Scientist: The target is a DNA-binding protein from the Burkholderia cepacia complex: MKTHLIPTLHSEPIMTTTDVCQTLGFTVSANLLRSLGTKPIAVTRNATYWRAADFPAICHSIARRLEKLAETTTTAAAPA

The starting nanobody, numbered sequentially along its chain: EVQLVESGGGLVQTGGSLRLSCTASGSISSFDFIGWYRQVPGTQYELVAGILRNGIKTYEDSVKGRFTISRDNAKNTLYLQMNSLKPEDTGMYYCAGGIFSLRRISWGQGTQVTVSS

Co-folded model of the target and the binder:
Amino acid sequence: MKTHLIPTLHSEPIMTTTDVCQTLGFTVSANLLRSLGTKPIAVTRNATYWRAADFPAICHSIARRLEKLAETTTTAAAPA
Amino acid sequence: EVQLVESGGGLVQTGGSLRLSCTASGSISSFDFIGWYRQVPGTQYELVAGILRNGIKTYEDSVKGRFTISRDNAKNTLYLQMNSLKPEDTGMYYCAGGIFSLRRISWGQGTQVTVSS
Repeated sequence: MKTHLIPTLHSEPIMTTTDVCQTLGFTVSANLLRSLGTKPIAVTRNATYWRAADFPAICHSIARRLEKLAETTTTAAAPA
Repeated sequence: EVQLVESGGGLVQTGGSLRLSCTASGSISSFDFIGWYRQVPGTQYELVAGILRNGIKTYEDSVKGRFTISRDNAKNTLYLQMNSLKPEDTGMYYCAGGIFSLRRISWGQGTQVTVSS
């Protein structure tokens, strides 16, 4: 697993939770994102900030939750 | 583009102390936040301590009471005083500063802290 975990004398973009929601096209809370395993890069009284480089991981964590819910619903006893 | 350079890392025994410094090539007061992050290889970064522009300080729970963050705006330097060090504090420590209006965070290259048991 890799790999841009060690920065090299450069800047990178960050996103607020609002920016994340706008990019996703639906609303998620900062607390939901934390509960799914993504750590914010900074938290202020006004906003929670995320690395833009973590956006794919955010998407994957949401997808994993949705797949688990779909699997649970599919495997639940359905009336015959 | 502001450059950040960390120093002060090293090898210490459990219970020891280190003081990290982070010097900025530009004005450190231009950041909306500036802080210290750490990473053990193979893990995600964690925020250790930070200072907001308005002076409010924040600390990760595991370091409260042991670490103290401070800054000297005249010297463009951010400090982390680390006391009562534990092996769990071992990692690469990075200084980082953000400018919210630009949606950017700038990183230093890191300084290694190793706490032997």

Colleague: All the structures and changes in binding here are computed, not measured.

Scientist: Is predicted binding worse or better with F33I+I105T?

Colleague: Much worse, so the starting sequence remains the working design. Binder Phe33, in CDR1, rests on target Ala42. Ile105, in CDR3, pairs its backbone with target Glu12 and packs against Glu12, Ile14 and Ile41. The candidate has no reliable docked position. Smaller, polar threonine may cover those isoleucines poorly, though either swap could be responsible.

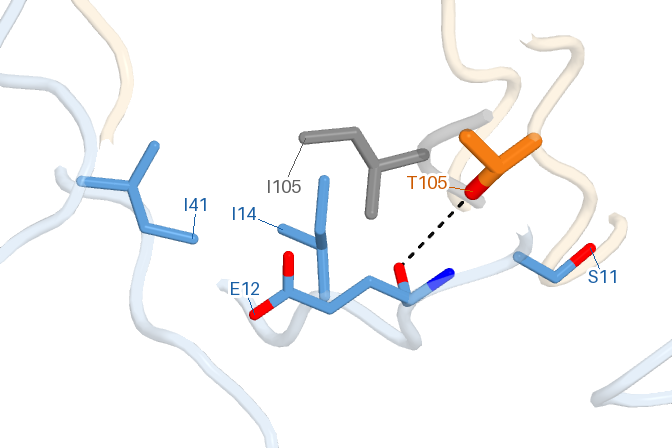
I105T near target Ser11, Glu12, Ile14 and Ile41, with the old side chain gray, the new one orange and target residues blue. Only one of the repeated predictions is pictured each time, with dashes for its possible hydrogen bonds; only those that persist from model to model count as bonds in the text.

Scientist: Does L52I+R104F help or hurt in the model?

Colleague: It hurts. Binder position 52, in CDR2, only grazes target Thr44 either way. In CDR3, Arg104 hydrogen-bonds to target Ser11, including its backbone, and lies against Ser11, Glu12 and Pro13. Phenylalanine keeps only the Glu12 packing. Its ring cannot replace those hydrogen bonds, which probably explains the drop.

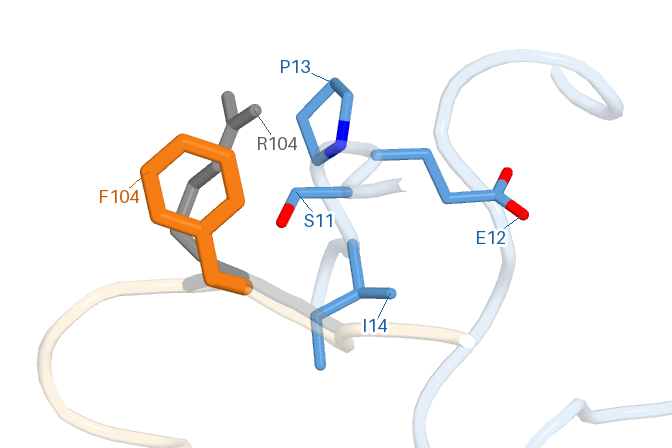
R104F beside target Ser11, Glu12, Pro13 and Ile14.

Scientist: Could you tell me whether R103I+S106K improves predicted affinity?

Colleague: No, it drops sharply, and the model cannot place the binder with confidence. Binder Arg103, in CDR3, forms a salt bridge with target Asp19, packs on Ile14 and pairs with its backbone. Ser106 merely brushes target His10 and Ser11. Isoleucine has no charge to offer Asp19, making it the likelier culprit.

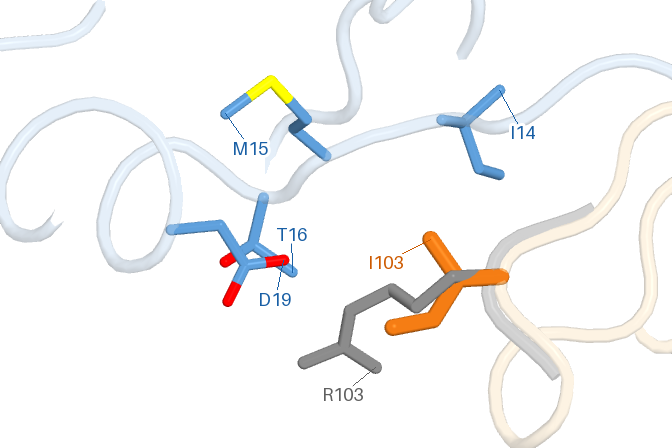
R103I, overlaid on the earlier pose, near target Ile14, Met15, Thr16 and Asp19.

Scientist: Is the R103Q+I105K variant expected to hold the target more tightly?

Colleague: Seemingly not; its predicted grip loosens greatly, and no dependable pose emerges. Glutamine can hydrogen-bond but lacks the charge for target Asp19, while lysine brings a charge to a position that faces greasy Ile14 and Ile41. Either could be costly.

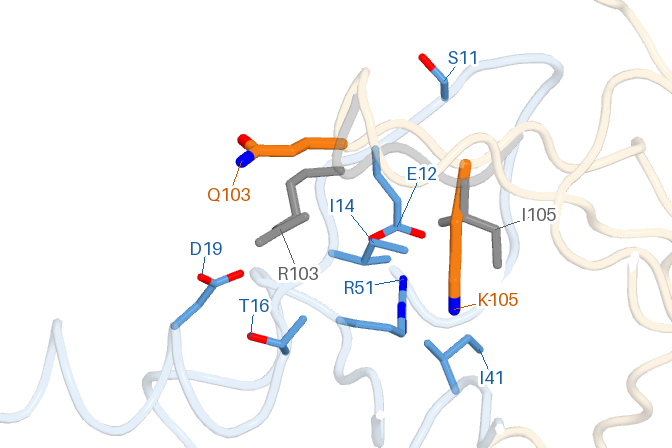
R103Q+I105K, overlaid on the earlier pose, with target Glu12, Ile14, Asp19 and Ile41.

Scientist: Is R103Y+S106H predicted to strengthen or weaken binding?

Colleague: To weaken it severely, leaving the docking uncertain. Binder position 106 has little contact to lose, whereas neutral tyrosine at 103 forfeits the salt bridge to target Asp19. I suspect that loss matters more.

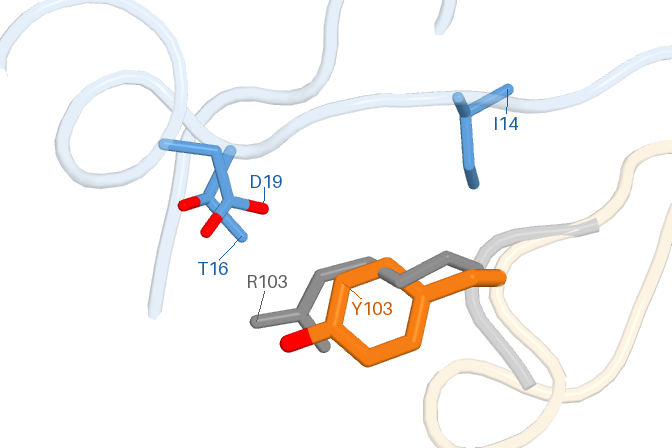
R103Y near target Ile14, Thr16 and Asp19.

Scientist: Where does F31L+R53N+G55R stand against the working design in predicted binding?

Colleague: Ahead, and it becomes the working design. None of these binder positions, 31 in CDR1 or 53 and 55 in CDR2, touches the target consistently before or after. Elsewhere, framework Gln44 gains a hydrogen bond to the backbone of target Lys39, while binder Phe33, Arg104 and Ile105 lose packing on target Ala42, Pro13 and Ile41, respectively. The contacts don't clearly explain the gain.

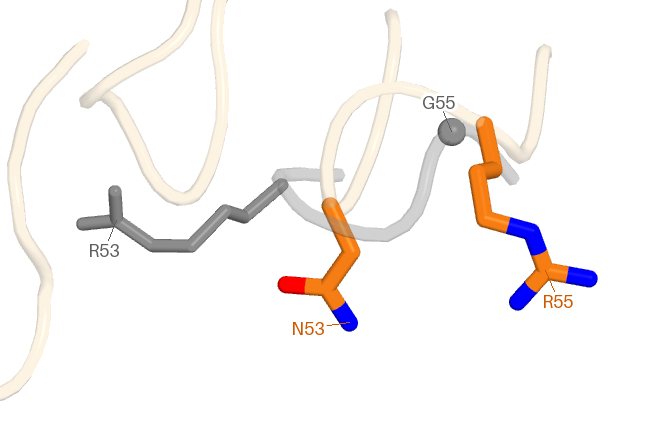
R53N and G55R, with no target residue close enough to draw.

Scientist: With F33L+F100W, is modelled binding worse or better?

Colleague: Better, so both swaps carry forward. Binder position 33 now has no consistent contact as either residue. At 100, in CDR3, tryptophan covers the same target residues as phenylalanine: Ile14, Ala42, Thr44 and Tyr49. Its broader ring may fit that patch more fully, though it isn't tested alone. Binder Glu1 and Gln44 also pick up packing on target Ser11 and Thr38, respectively, while Leu52 eases off Thr44.

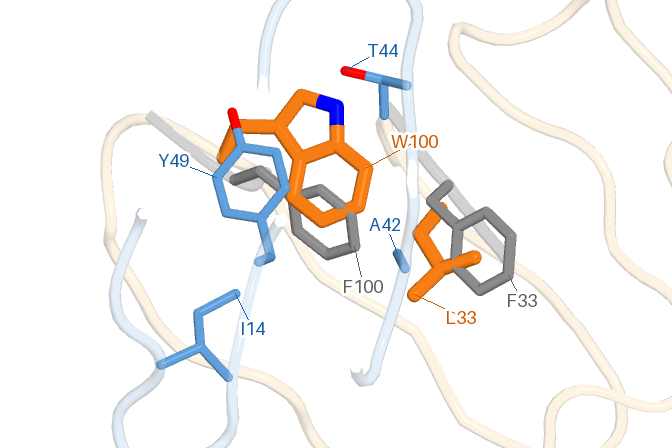
F33L and F100W with target Ile14, Ala42, Thr44 and Tyr49.

Scientist: Is R55K+R103L+I105L expected to help or hurt?

Colleague: To hurt badly, with no convincing placement. Binder Arg55 sits near the like-charged target Arg45, and lysine keeps that charge. Leu103 cannot form the bridge to target Asp19. Leu105 stays hydrophobic but branches differently from isoleucine, which in the working design again packs on target Ile41 as well as Ile14.

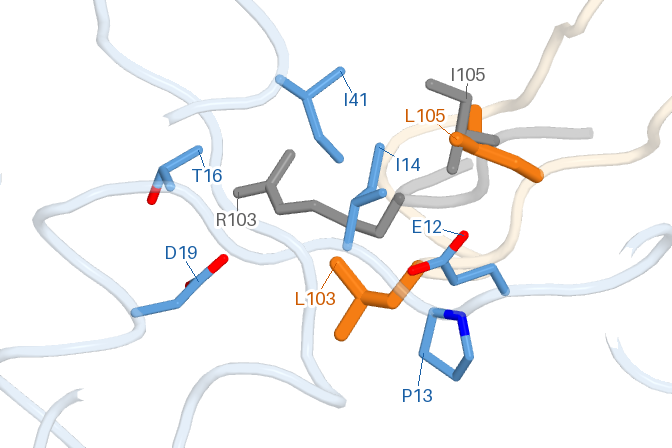
R103L and I105L near target Glu12, Ile14, Asp19 and Ile41.

Scientist: Please tell me whether computed affinity improves with W100Y+R103N+I105V.

Colleague: No, it falls steeply, and the pose is unresolved. All these CDR3 side chains shrink. Tyrosine offers less ring to the target's Tyr49 patch, asparagine has no charge for Asp19, and valine has less reach toward Ile41. Their effects can't be separated.

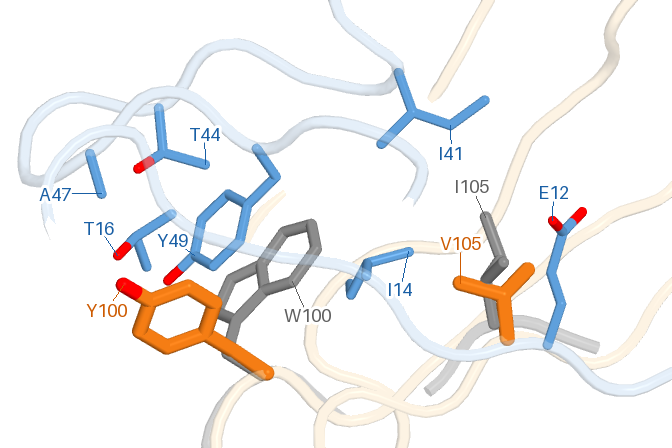
W100Y and I105V, overlaid on the earlier pose, near target Ile14, Ile41, Thr44 and Tyr49.

Scientist: Does the L52F+R103D variant hold on more tightly in the model?

Colleague: Seemingly not; its grip is far looser, with no trustworthy pose. Binder Leu52 only skims target Val43 and Thr44. Aspartate at 103 puts a negative charge where arginine meets target Asp19, plausibly turning attraction into repulsion.

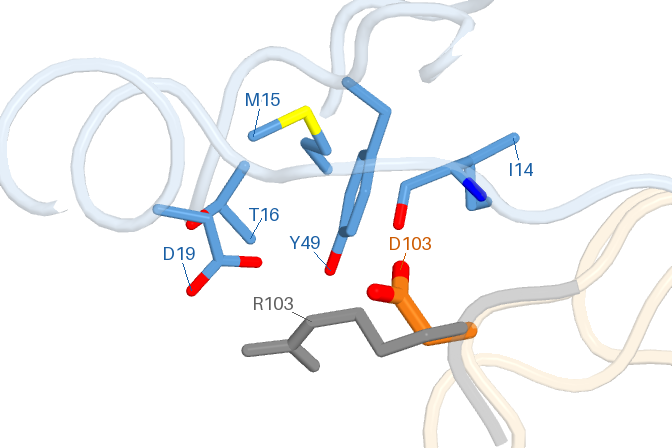
R103D, overlaid on the earlier pose, near target Ile14, Thr16 and Asp19.

Scientist: Do the predictions have L52N+W100R+R103Y strengthening or weakening binding?

Colleague: Weakening it greatly, without a clear docking arrangement. Binder position 52 is peripheral, but the other swaps trade an aromatic ring and a positive charge between sites. That looks mismatched: arginine replaces the ring on target Ala42 and Tyr49, and tyrosine replaces the charged partner of Asp19.

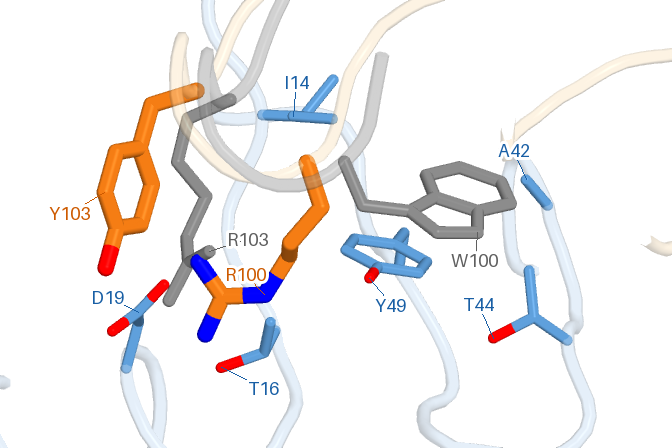
W100R and R103Y with target Asp19, Ala42, Thr44 and Tyr49.

Scientist: Where do the predictions place R104D+S106H relative to the working design?

Colleague: Far behind. Binder Asp104 still hydrogen-bonds to target Ser11 and adds a bond to the backbone of Glu12, but loses arginine's bond to the Ser11 backbone and its packing on both residues. His106 makes only glancing contact, as serine does. Binder Glu1 and Gln44 lose their packing too. A short, acidic side chain probably suits the neighborhood of Glu12 poorly.

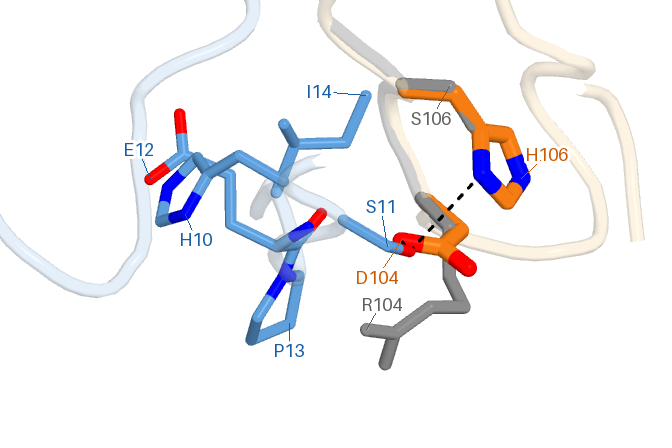
R104D and S106H beside target His10, Ser11, Glu12 and Pro13.

Scientist: Is computed binding worse or better with L52R+I105V?

Colleague: Much worse. Binder Arg52 gains packing on target Thr44. Val105 keeps the backbone pairing with target Glu12 and packing on Glu12 and Ile14, but no longer reaches Ile41. The Glu1 and Gln44 packing on the binder's framework also disappears. One missing methyl group may matter here, although the arginine could share the blame.

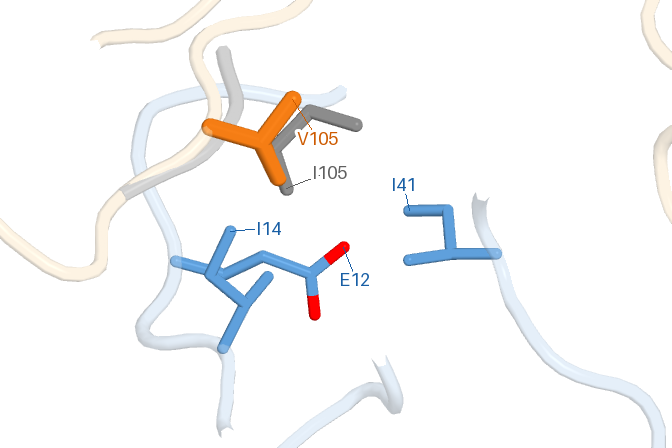
I105V with target Glu12, Ile14 and Ile41.

Scientist: According to the model, does R103F+I105F help or hurt?

Colleague: It hurts a great deal, and the binder finds no secure position. Phe103 gives up the charge pairing with target Asp19. Phe105 is hydrophobic, but its ring may fit poorly where isoleucine meets target Ile14 and Ile41.

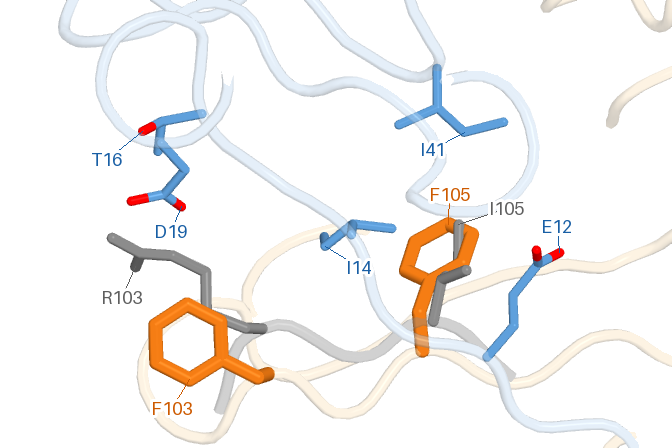
R103F+I105F, overlaid on the earlier pose, near target Glu12, Ile14, Asp19 and Ile41.

Scientist: Could you say whether G98I+R103K improves the expected affinity?

Colleague: Yes, it improves, and this is now the working design. Binder Gly98, in CDR3, has no regular contact; isoleucine there packs on target Ile14, which Trp100 stops touching. Lys103 preserves both the Asp19 salt bridge and the backbone pairing with Ile14. The new hydrophobic contact plausibly supplies the gain, but the swaps aren't tested separately.

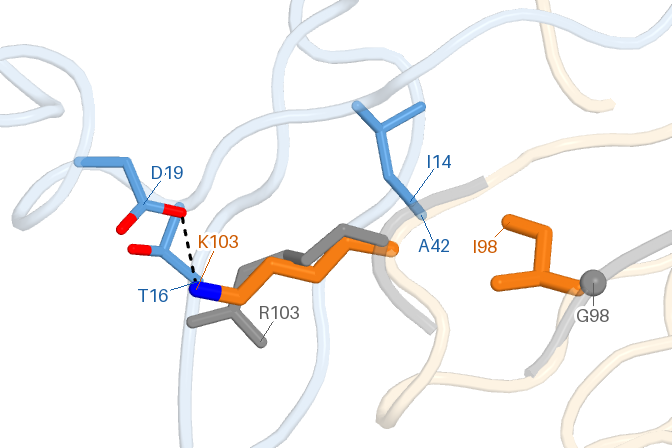
G98I and R103K with target Ile14, Thr16, Asp19 and Ala42.

Scientist: Is the R104Y+I105Y variant predicted to grip more tightly?

Colleague: Seemingly not; it loosens drastically, and its placement is unreliable. Binder Arg104 and Ile105 run along target Ser11 through Ile14, supplying hydrogen bonds and close packing. Stiff, bulky rings may reproduce neither arginine's flexible reach nor isoleucine's fit against Ile41.

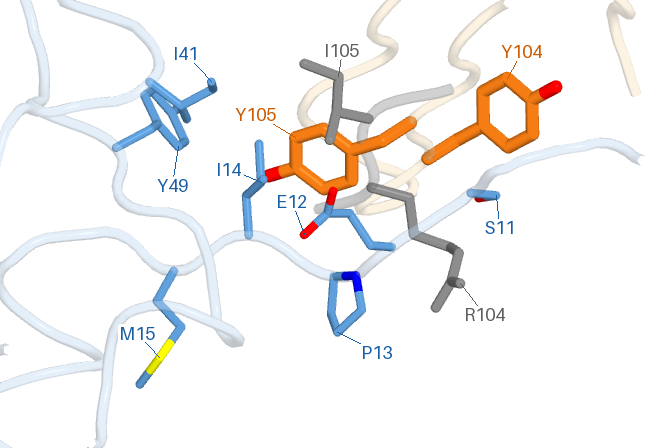
R104Y+I105Y, overlaid on the earlier pose, near target Ser11, Glu12, Ile14 and Ile41.

Scientist: Is K103A+R104L expected to strengthen or weaken binding?

Colleague: To weaken it heavily, with no credible pose. Alanine removes the binder's charge facing target Asp19, and leucine's side chain cannot hydrogen-bond to Ser11. Losing both polar anchors is a likely cause.

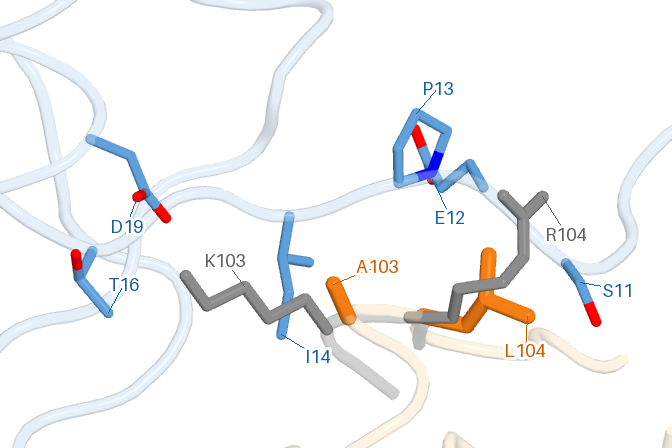
K103A and R104L near target Ser11, Glu12, Ile14 and Asp19.

Scientist: Where does L52V+K103V+R104V stand against the working design in modelled binding?

Colleague: A long way behind, with the docking again in doubt. Binder Leu52 has no lasting contact by now. Valines at 103 and 104 could in principle keep backbone bonds, but their short, nonpolar side chains cannot replace the links to target Asp19 and Ser11.

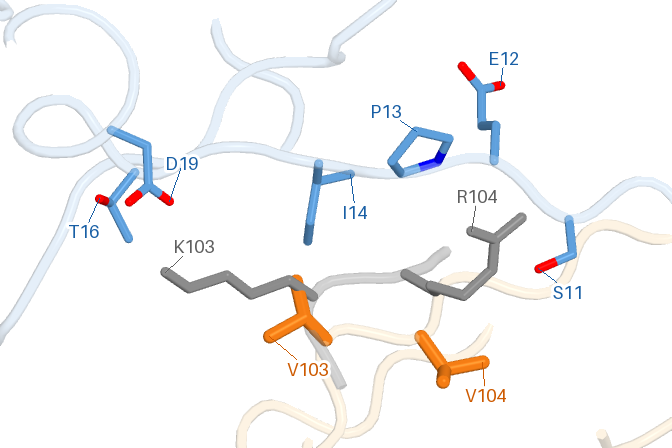
K103V+R104V, overlaid on the earlier pose, near target Ser11, Glu12, Ile14 and Asp19.

Scientist: Is predicted binding worse or better with I98F+K103H?

Colleague: Much worse. Binder Phe98 keeps the packing on target Ile14 and adds Ala42. His103 retains the backbone pairing with Ile14 but loses the Asp19 salt bridge, being shorter than lysine and mostly uncharged at neutral pH. The extra packing seemingly can't compensate, though the larger ring might carry its own cost.

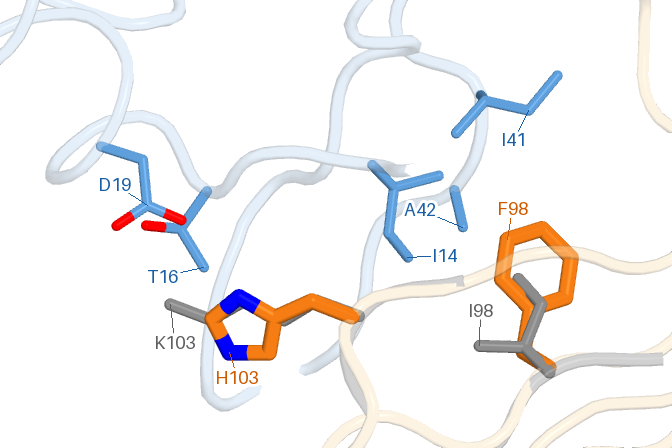
I98F and K103H with target Ile14, Asp19, Ile41 and Ala42.

Scientist: Which design comes out best overall?

Colleague: The one carrying F31L+F33L+R53N+G55R+G98I+F100W+R103K. It has a confidently modelled interface and is predicted to bind far better than the start.

Its sequence is: EVQLVESGGGLVQTGGSLRLSCTASGSISSLDLIGWYRQVPGTQYELVAGILNNRIKTYEDSVKGRFTISRDNAKNTLYLQMNSLKPEDTGMYYCAGIIWSLKRISWGQGTQVTVSS

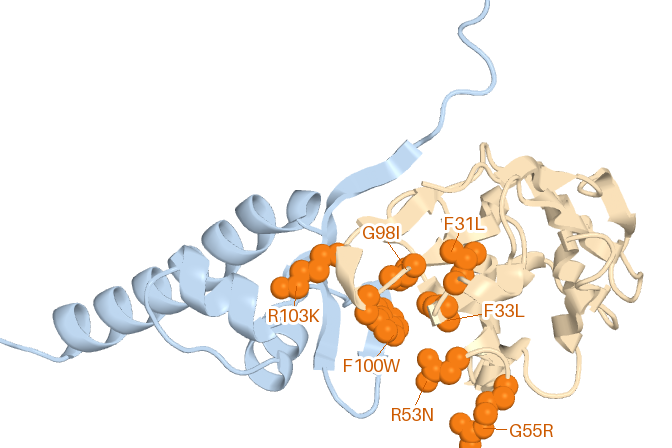
The final complex, with the target pale blue, the binder pale orange and the changed side chains as orange spheres.

Scientist: What does this target want from a binder?

Colleague: The predictions favor a CDR3 that runs alongside the target's strand from His10 to Ile14, with binder positions 103, 105 and neighboring framework Trp107 pairing backbone to backbone. They favor a long, positive side chain at 103, lysine or arginine, for target Asp19, and arginine at 104 for Ser11. Nonpolar packing comes from binder Ile98 on target Ile14, Ile105 on Ile14 and Ile41, and Trp100 on Ala42, Thr44 and Tyr49.

The binder's framework contributes too, and none of it is varied here. Trp107 hydrogen-bonds to target Glu12 and packs on Ile41. Tyr37 and Gln44 bond to the backbones of target Ile41 and Lys39, respectively, while Tyr45 rests on target Arg51 and Gln3 on Leu9.

The predictions argue against a neutral or acidic residue at 103, against replacing Arg104, and against changing the size, shape or polarity of Ile105. Every candidate that does any of these falls behind, although each carries several swaps, so the individual blame remains an inference.